A tyrosine, the only one in the sequence, stood out from an alanine-rich stretch of the target, the ATPase inhibitor subunit zeta from Inquilinus.

Target sequence: MTSLDSRERAIEAAFQHDQETAFRIRTRRDRLLGFWAAELIGFAGAVADAYAADLVAEGVEQRQGSAIARKVRHDLAAHGVSLSAHRLGRKIDALERLARQQVMDESGALAKE

The starting design was a helical minibinder of 80 residues: SRAAIRVRIALAERNLEIYREAERRGRGTDPQAIQLIKFALGAILRASSLLVRENAGDDSPEMRELKSLMEELLAIIERQ

Here is the predicted structure of the unmutated complex.
């Protein structure tokens, strides 16, 4: 194996790791968003879990972040909760920052083991 | 994709399992139990739509599972 081949493998591994991390962050963000929206709607226990799981599944299918925001606004409105697109966007941004922190903390803890 | 379809099938199966437990405890008409039926229906319909768009045949494992889940769901609705 040449030095160039080793570099190509290292670049590919780093890219795959970055994609895996981004997926974990997006999935965590959508789960956190689902629980937050479920609380506003009044879902609890298994129903809140089911809502969050459905939202995560929707996010995996949709690569555009706007689809998740539209679904959440629709679901909130259907249950009498009105929230502007701007306020929802700020909440999603905050939850993404929290999700990133949580994922990075988990990755750092596993690496030290 | 096939993975997206399987996720929706699993969600429907889990929600119906939780519903059946609530029904056994006499809580089949509780609003929370009814909400699980609605989620299961949504998952079944979404998975079916995805499966049709992928041009999967009528005898695919996923189609057979979805037909079985829909039959279970309809039976639940009928006995409400």
């Amino acid at each position: 194996m040449t030095s160039l081949d080793s570099r190509e493998r290292a670049i590919e591994a780093a890219f795959q790791h970055d994609q895996e991390t981004a997926f974990r962050i997006r999935t965590r963000r959508d789960r956190l968003l689902g629980f937050w929206a479920a609380e506003l709607i009044g879902f609890a226990g298994a129903v809140a879990d089911a809502y969050a799981a459905d939202l995560v599944a929707e996010g995996v299918e949709q690569r555009q972040g706007s689809a998740i925001a539209r679904k959440v606004r629709h679901d909130l409105a259907a249950h009498g909760v009105s929230l502007s697109a701007h306020r929802l966007g700020r909440k999603i941004d905050a939850l993404e920052r929290l999700a990133r922190q949580q994922v990075m903390d988990e990755s750092g803890a596993l690496a030290k083991e | 994709s096939r993975a997206a379809i399987r996720v929706r099938i699993a969600l429907a199966e889990r929600n119906l399992e939780i519903y059946r437990e609530a029904e056994r405890r006499g809580r089949g008409t509780d609003p929370q139990a009814i909400q699980l039926i609605k989620f299961a229906l949504g998952a079944i319909l979404r998975a079916s739509s995805l499966l049709v768009r992928e041009n999967a045949g009528d005898d695919s494992p996923e189609m057979r599972e979805l037909k079985s889940l829909m039959e279970e769901l309809l039976a639940i609705i009928e006995r409400q």

On the target, that tyrosine, Tyr51, lay on a helix with mostly small, nonpolar side chains and the acidic Asp54, Glu58 and Glu61. All structures and binding changes described here were computed by a model judging predicted interfaces, and none was measured. Each round placed substitutions on the best design so far, called the parent sequence.

Round 1 introduced I18V/R27E/G57S, which likely favored complex formation. The starting design had no reliable predicted placement on the target. Now Val18, in the binder's first helix, grazed target Ala46, while binder loop residues Glu27 and Ser57 made no lasting contact. So light a touch did not explain the gain, and no single substitution could take the credit. All three entered the parent sequence.

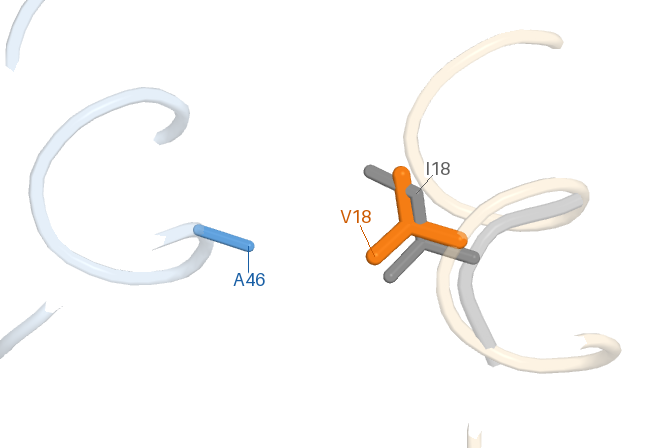
I18V beside target Ala46, with the old side chain gray, the new one orange and target residues blue, as in all the close-ups. Each close-up shows one of several predicted models, with close polar atoms joined by dashes; the discussion ignores those that don't recur across predictions.

In round 2, with R8V/R14N/N15I, predicted affinity went sharply down. All three sites lay in the binder's first helix. Arg8 had formed salt bridges with target Asp54, Glu58 and Glu61, whereas Asn15 had only brushed target Ala50 and Arg14 had no stable partner. The variant could not be placed with confidence and was dropped. Valine cannot pair with carboxylates, which made the loss of Arg8 the likeliest cause, though it was not isolated here.

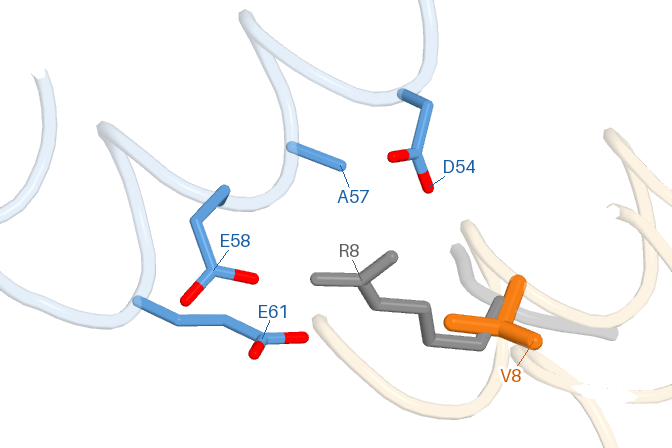
R8V, laid onto the earlier design's pose, with target Asp54, Ala57, Glu58 and Glu61.

Benchmarked against the parent sequence, round 3's L11D/L36V/F39A ranked far lower for predicted binding. Binder Leu11 had rested on target Ala53. From the binder's second helix, Leu36 had met target Val47, and Phe39 had covered Phe43, Val47, Ala50 and Tyr51. The discarded variant had no dependable pose. Putting a charge against an alanine and shrinking two hydrophobic side chains could each have undermined the nonpolar packing.

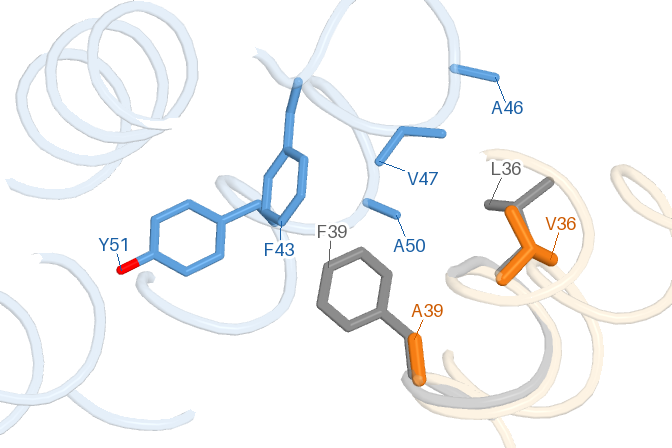
F39A and L36V, laid onto the earlier design's pose, with target Phe43, Ala46, Val47, Ala50 and Tyr51.

From what the model said, R8I/Q35A/R46K in round 4 likely diminished binding greatly. Besides the Arg8 salt bridges, the parent sequence had Gln35 lying against target Phe43 and Val47, and Arg46, also in the second helix, paired with target Glu61. No convincing complex emerged, and the set was rejected. Lysine kept the charge at position 46, though with less reach, while isoleucine removed it at position 8. Suspicion again fell on Arg8, without proof.

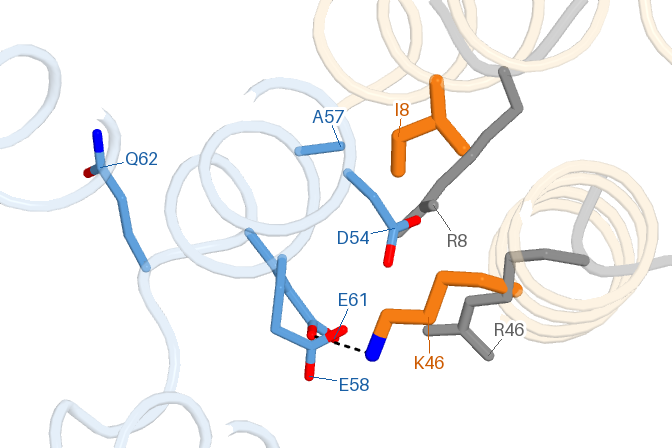
R8I and R46K with target Asp54, Ala57, Glu58, Glu61 and Gln62.

Round 5 tested R8Y alone, and it likely disfavored complex formation strongly. The salt bridges to target Asp54, Glu58 and Glu61 gave way to an unsettled pose. Tyrosine is large and can donate a hydrogen bond, but it is neutral, like the valine and isoleucine tried before. The inference was that this acidic cluster called for a positive charge on a long, flexible arm. Arg8 stayed.

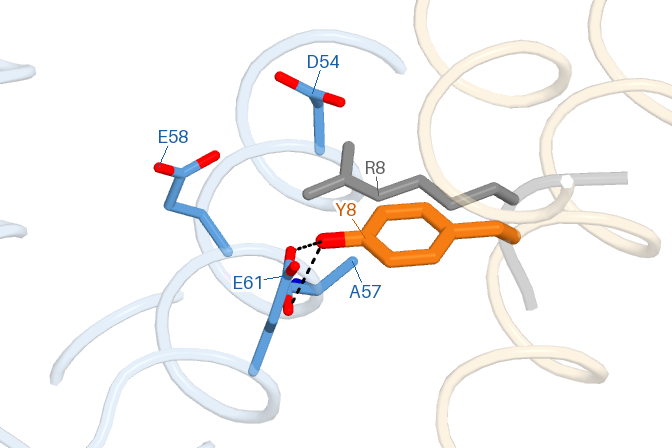
R8Y with target Asp54, Ala57, Glu58 and Glu61.

With V7M in round 6, predicted affinity went up. Valine, in the binder's first helix, had scarcely reached target Ala57, whereas methionine settled against both Ala57 and Val60. Its longer, unbranched side chain apparently bridged a gap to this low-lying nonpolar surface. Binder Phe39 lost its contact with target Val47, but the balance was favorable and Met7 was carried forward.

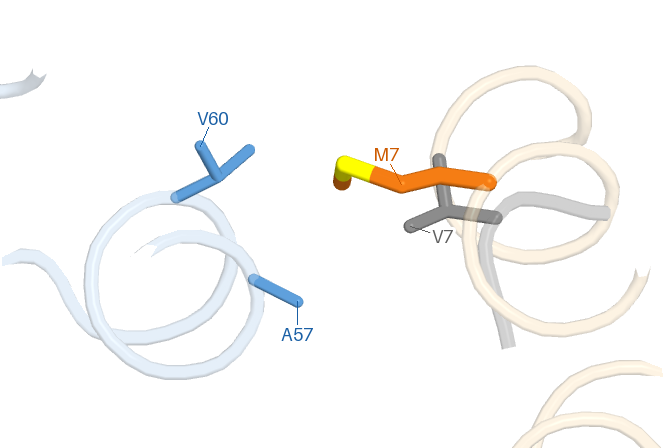
V7M with target Ala57 and Val60.

Set against the parent sequence, the L11I variant of round 7 ranked higher for predicted binding. Both side chains lay on target Ala53, so the substitution changed shape while keeping size and partner. One helical turn away, binder Met7 gained a contact with target Val56. Isoleucine branches closer to the backbone and may have let the first helix sit more snugly. It was kept.

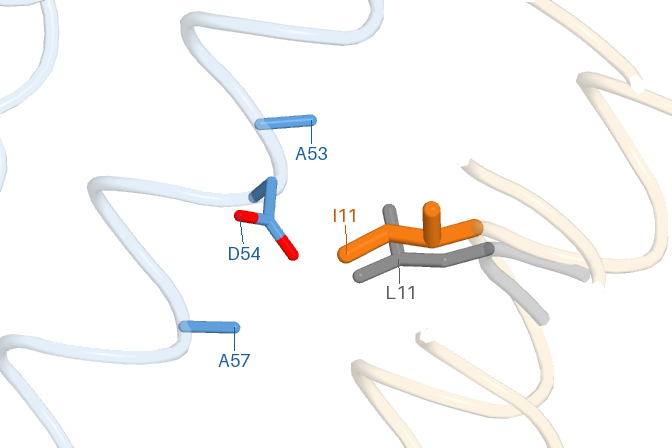
L11I with target Ala53, Asp54 and Ala57.

According to the model, round 8's A3I/L45E/E78R likely enhanced binding. Ala3, near the start of the binder's first helix, had made no stable contact, while Ile3 reached target Val60. Binder Leu36 also picked up target Ala46. Position 45 in the second helix and position 78 in the third had no steady partner before or after. The added hydrophobic packing was the most direct explanation, although the charge changes could have contributed. All three joined the parent sequence.

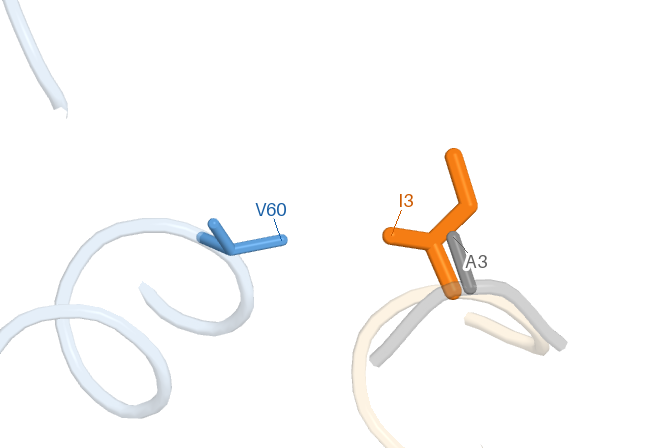
A3I with target Val60.

F39Y, in round 9, likely disfavored complex formation. Binder Phe39 had sat against target Phe43, Ala50 and Tyr51. Tyrosine kept the latter two but exchanged Phe43 for Asp54. Binder Gln35 also lost target Phe43, while binder Arg46 added packing against target Glu61. The extra hydroxyl may have drawn the ring toward the acidic residue, loosening the hold on the nonpolar end of the site. Phenylalanine was retained.

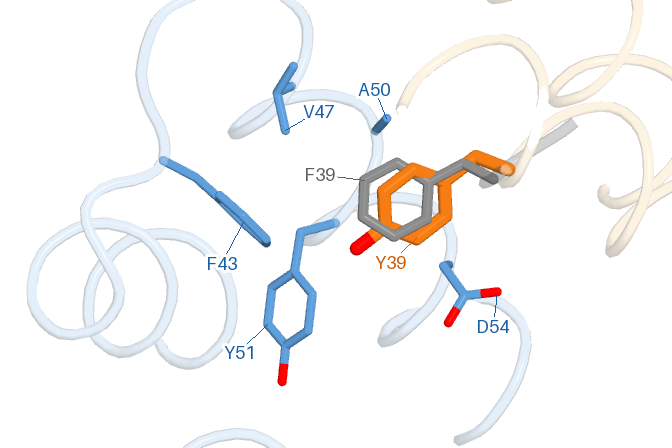
F39Y with target Phe43, Val47, Ala50, Tyr51 and Asp54.

For L50M in round 10, predicted affinity stayed about level. Leucine and methionine both leaned on target Glu61 from the binder's second helix. A glutamate has nonpolar carbons beneath its charged tip, and either side chain could presumably cover them. The parent sequence kept Leu50.

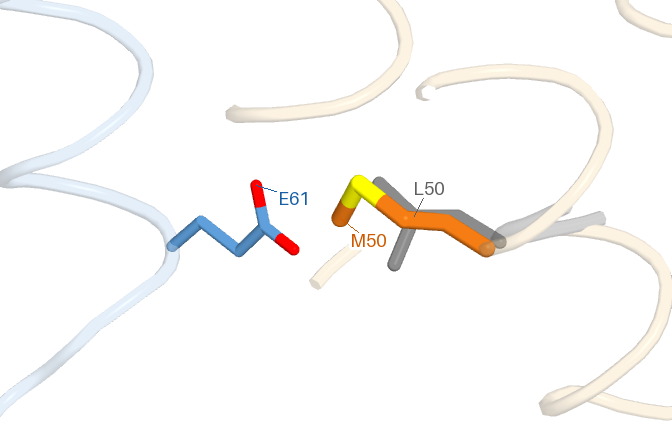
L50M with target Glu61.

Compared with the parent sequence, A4G/Q32R/L50E in round 11 ranked far lower for predicted binding. Binder Ala4 had packed against target Glu61, but glycine only skimmed it and Val60. Arg32 touched target Val47 just as Gln32 had, while Glu50 lost the contact that leucine had made with Glu61. Binder Arg46 switched its salt bridge from target Glu61 to Asp54, and binder Arg8 gained packing on Glu61. Repulsion between glutamates and glycine's tendency to loosen a helix were both plausible causes, but could not be separated. None of the three was kept.

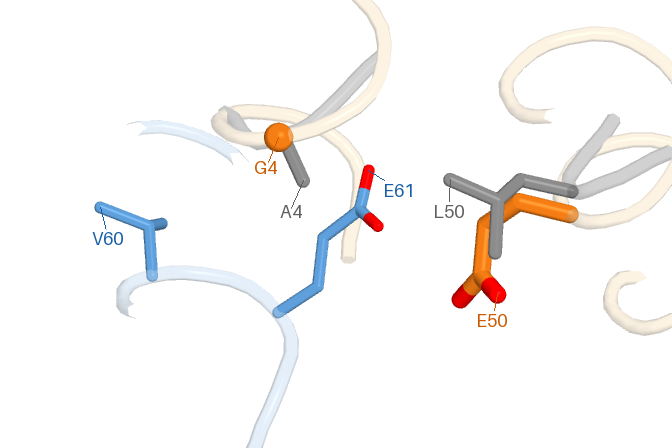
A4G and L50E with target Val60 and Glu61.

In the model's view, E54A in round 12 likely had little or no effect on binding. This position in the binder's second helix made no sustained contact with the target as either glutamate or alanine. Removing a negative charge evidently offered little there, even opposite an acidic site, and the substitution was not adopted.

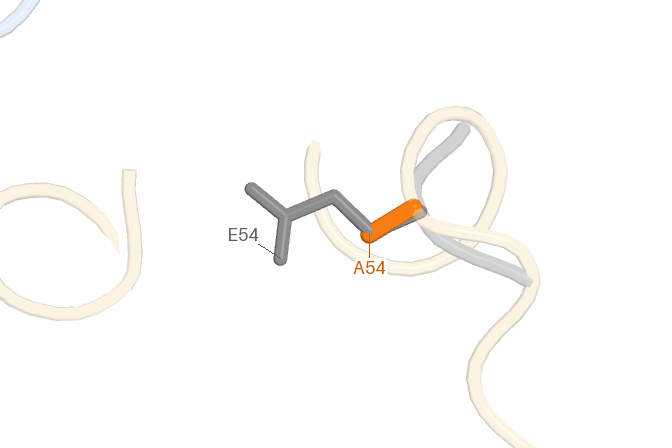
E54A, with no target residue close enough to be drawn.

Round 13's E65Q likely left complex formation essentially unaffected. The position lay in the binder's third helix, and neither the acid nor its neutral amide engaged the target. As in the previous round, a charge outside the interface seemed to matter little. The parent sequence stood.

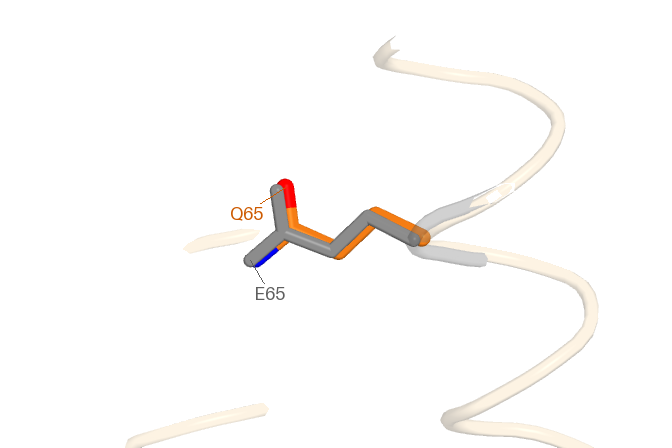
E65Q, with no target residue close enough to be drawn.

Under Q35A in round 14, predicted affinity was roughly flat. Binder Gln35 had touched target Phe43 and Val47, and alanine held on to Val47 alone. The glutamine's contact with Phe43 therefore appeared dispensable, which also suggested that the loss in round 4 had come from the arginine substitutions. With nothing gained, Gln35 remained.

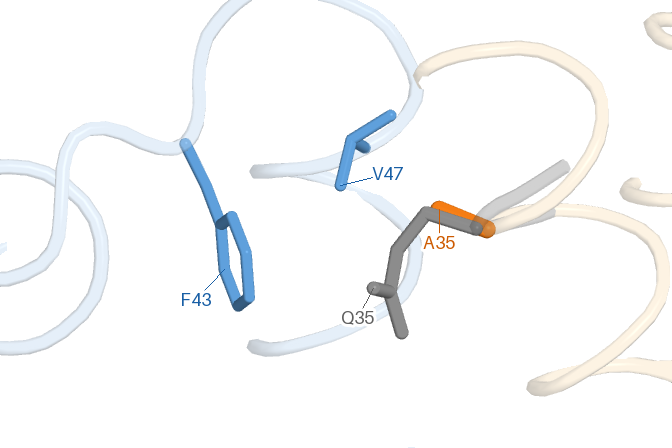
Q35A with target Phe43 and Val47.

Benchmarked against the parent sequence, round 15's I11L/R46A/L50M ranked far lower for predicted binding. Binder Ile11 had rested on target Ala53, while Arg46 had bridged to target Glu61 and Leu50 had packed against it. The variant lacked a trustworthy pose and was set aside. Leu11 had supported a pose in earlier designs, and L50M alone had been neutral, so removal of the Arg46 salt bridge was the leading suspect. R46A was not tested alone, however, and the combination may have mattered.

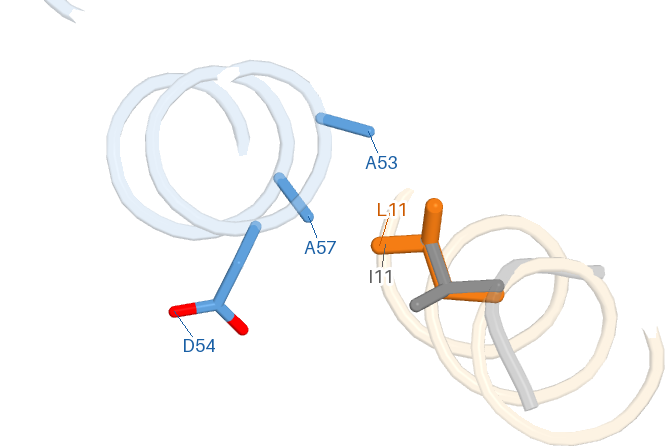
I11L with target Ala53, Asp54 and Ala57.

From what the model said, Q35L in round 16 likely made little difference to binding. Leucine met target Phe43 and Val47, as the binder's glutamine had. Since glutamine, alanine and leucine all fared alike, this position seemed indifferent to modest changes in size and polarity. The substitution was not kept.

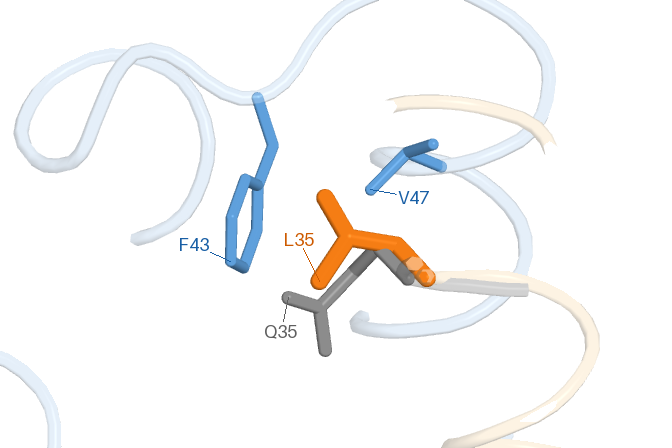
Q35L with target Phe43 and Val47.

The best design overall was the one from round 8, carrying A3I/V7M/L11I/I18V/R27E/L45E/G57S/E78R. It ranked far above the start for predicted binding and had a confidently modelled interface.

Its sequence was: SRIAIRMRIAIAERNLEVYREAERRGEGTDPQAIQLIKFALGAIERASSLLVRENASDDSPEMRELKSLMEELLAIIRRQ

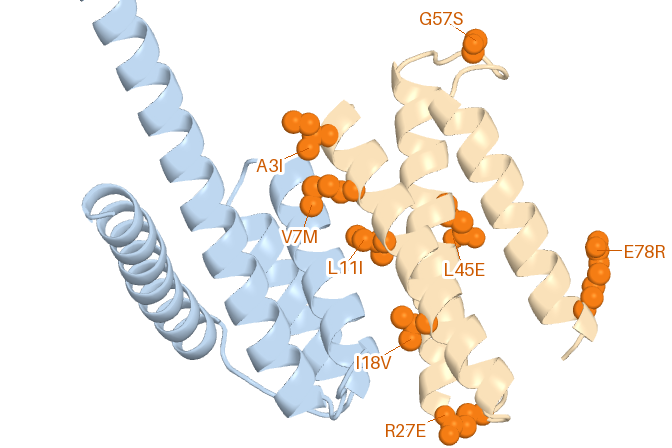
The whole final complex, with the target pale blue, the binder pale orange and the side chains that differ from the start as orange spheres.

Taken together, the predictions favored two binder helices laid along the target helix, with nonpolar side chains over its alanines and valines and positive charge at its acidic end. Arg8, which in the best design packed on target Ala57 and paired with Glu58 and Glu61, had the clearest support, since every variant lacking it lost its pose. Arg46 gave target Glu61 another salt bridge, though the evidence for it was indirect. Around the same glutamate, the predictions favored keeping binder Ala4 and a leucine or methionine at position 50.

Along the binder's first helix, the preferred designs had methionine at position 7 across target Val56, Ala57 and Val60, isoleucine at 11 on Ala53 and, less certainly, isoleucine at 3 on Val60. On the second helix they had phenylalanine at 39 against target Phe43, Ala50 and Tyr51, with Leu36 on Ala46 and Val47. Binder Gln32 and Gln35 also touched target Val47, but position 35 was permissive, and removing the charge at 54 or 65 brought no predicted benefit.

The predictions argued against a neutral residue at binder position 8 and a tyrosine at 39. More tentatively, because these substitutions came only in groups, they argued against an acid at 11 or 50, glycine at 4, smaller side chains at 36 and 39, and giving up Arg46.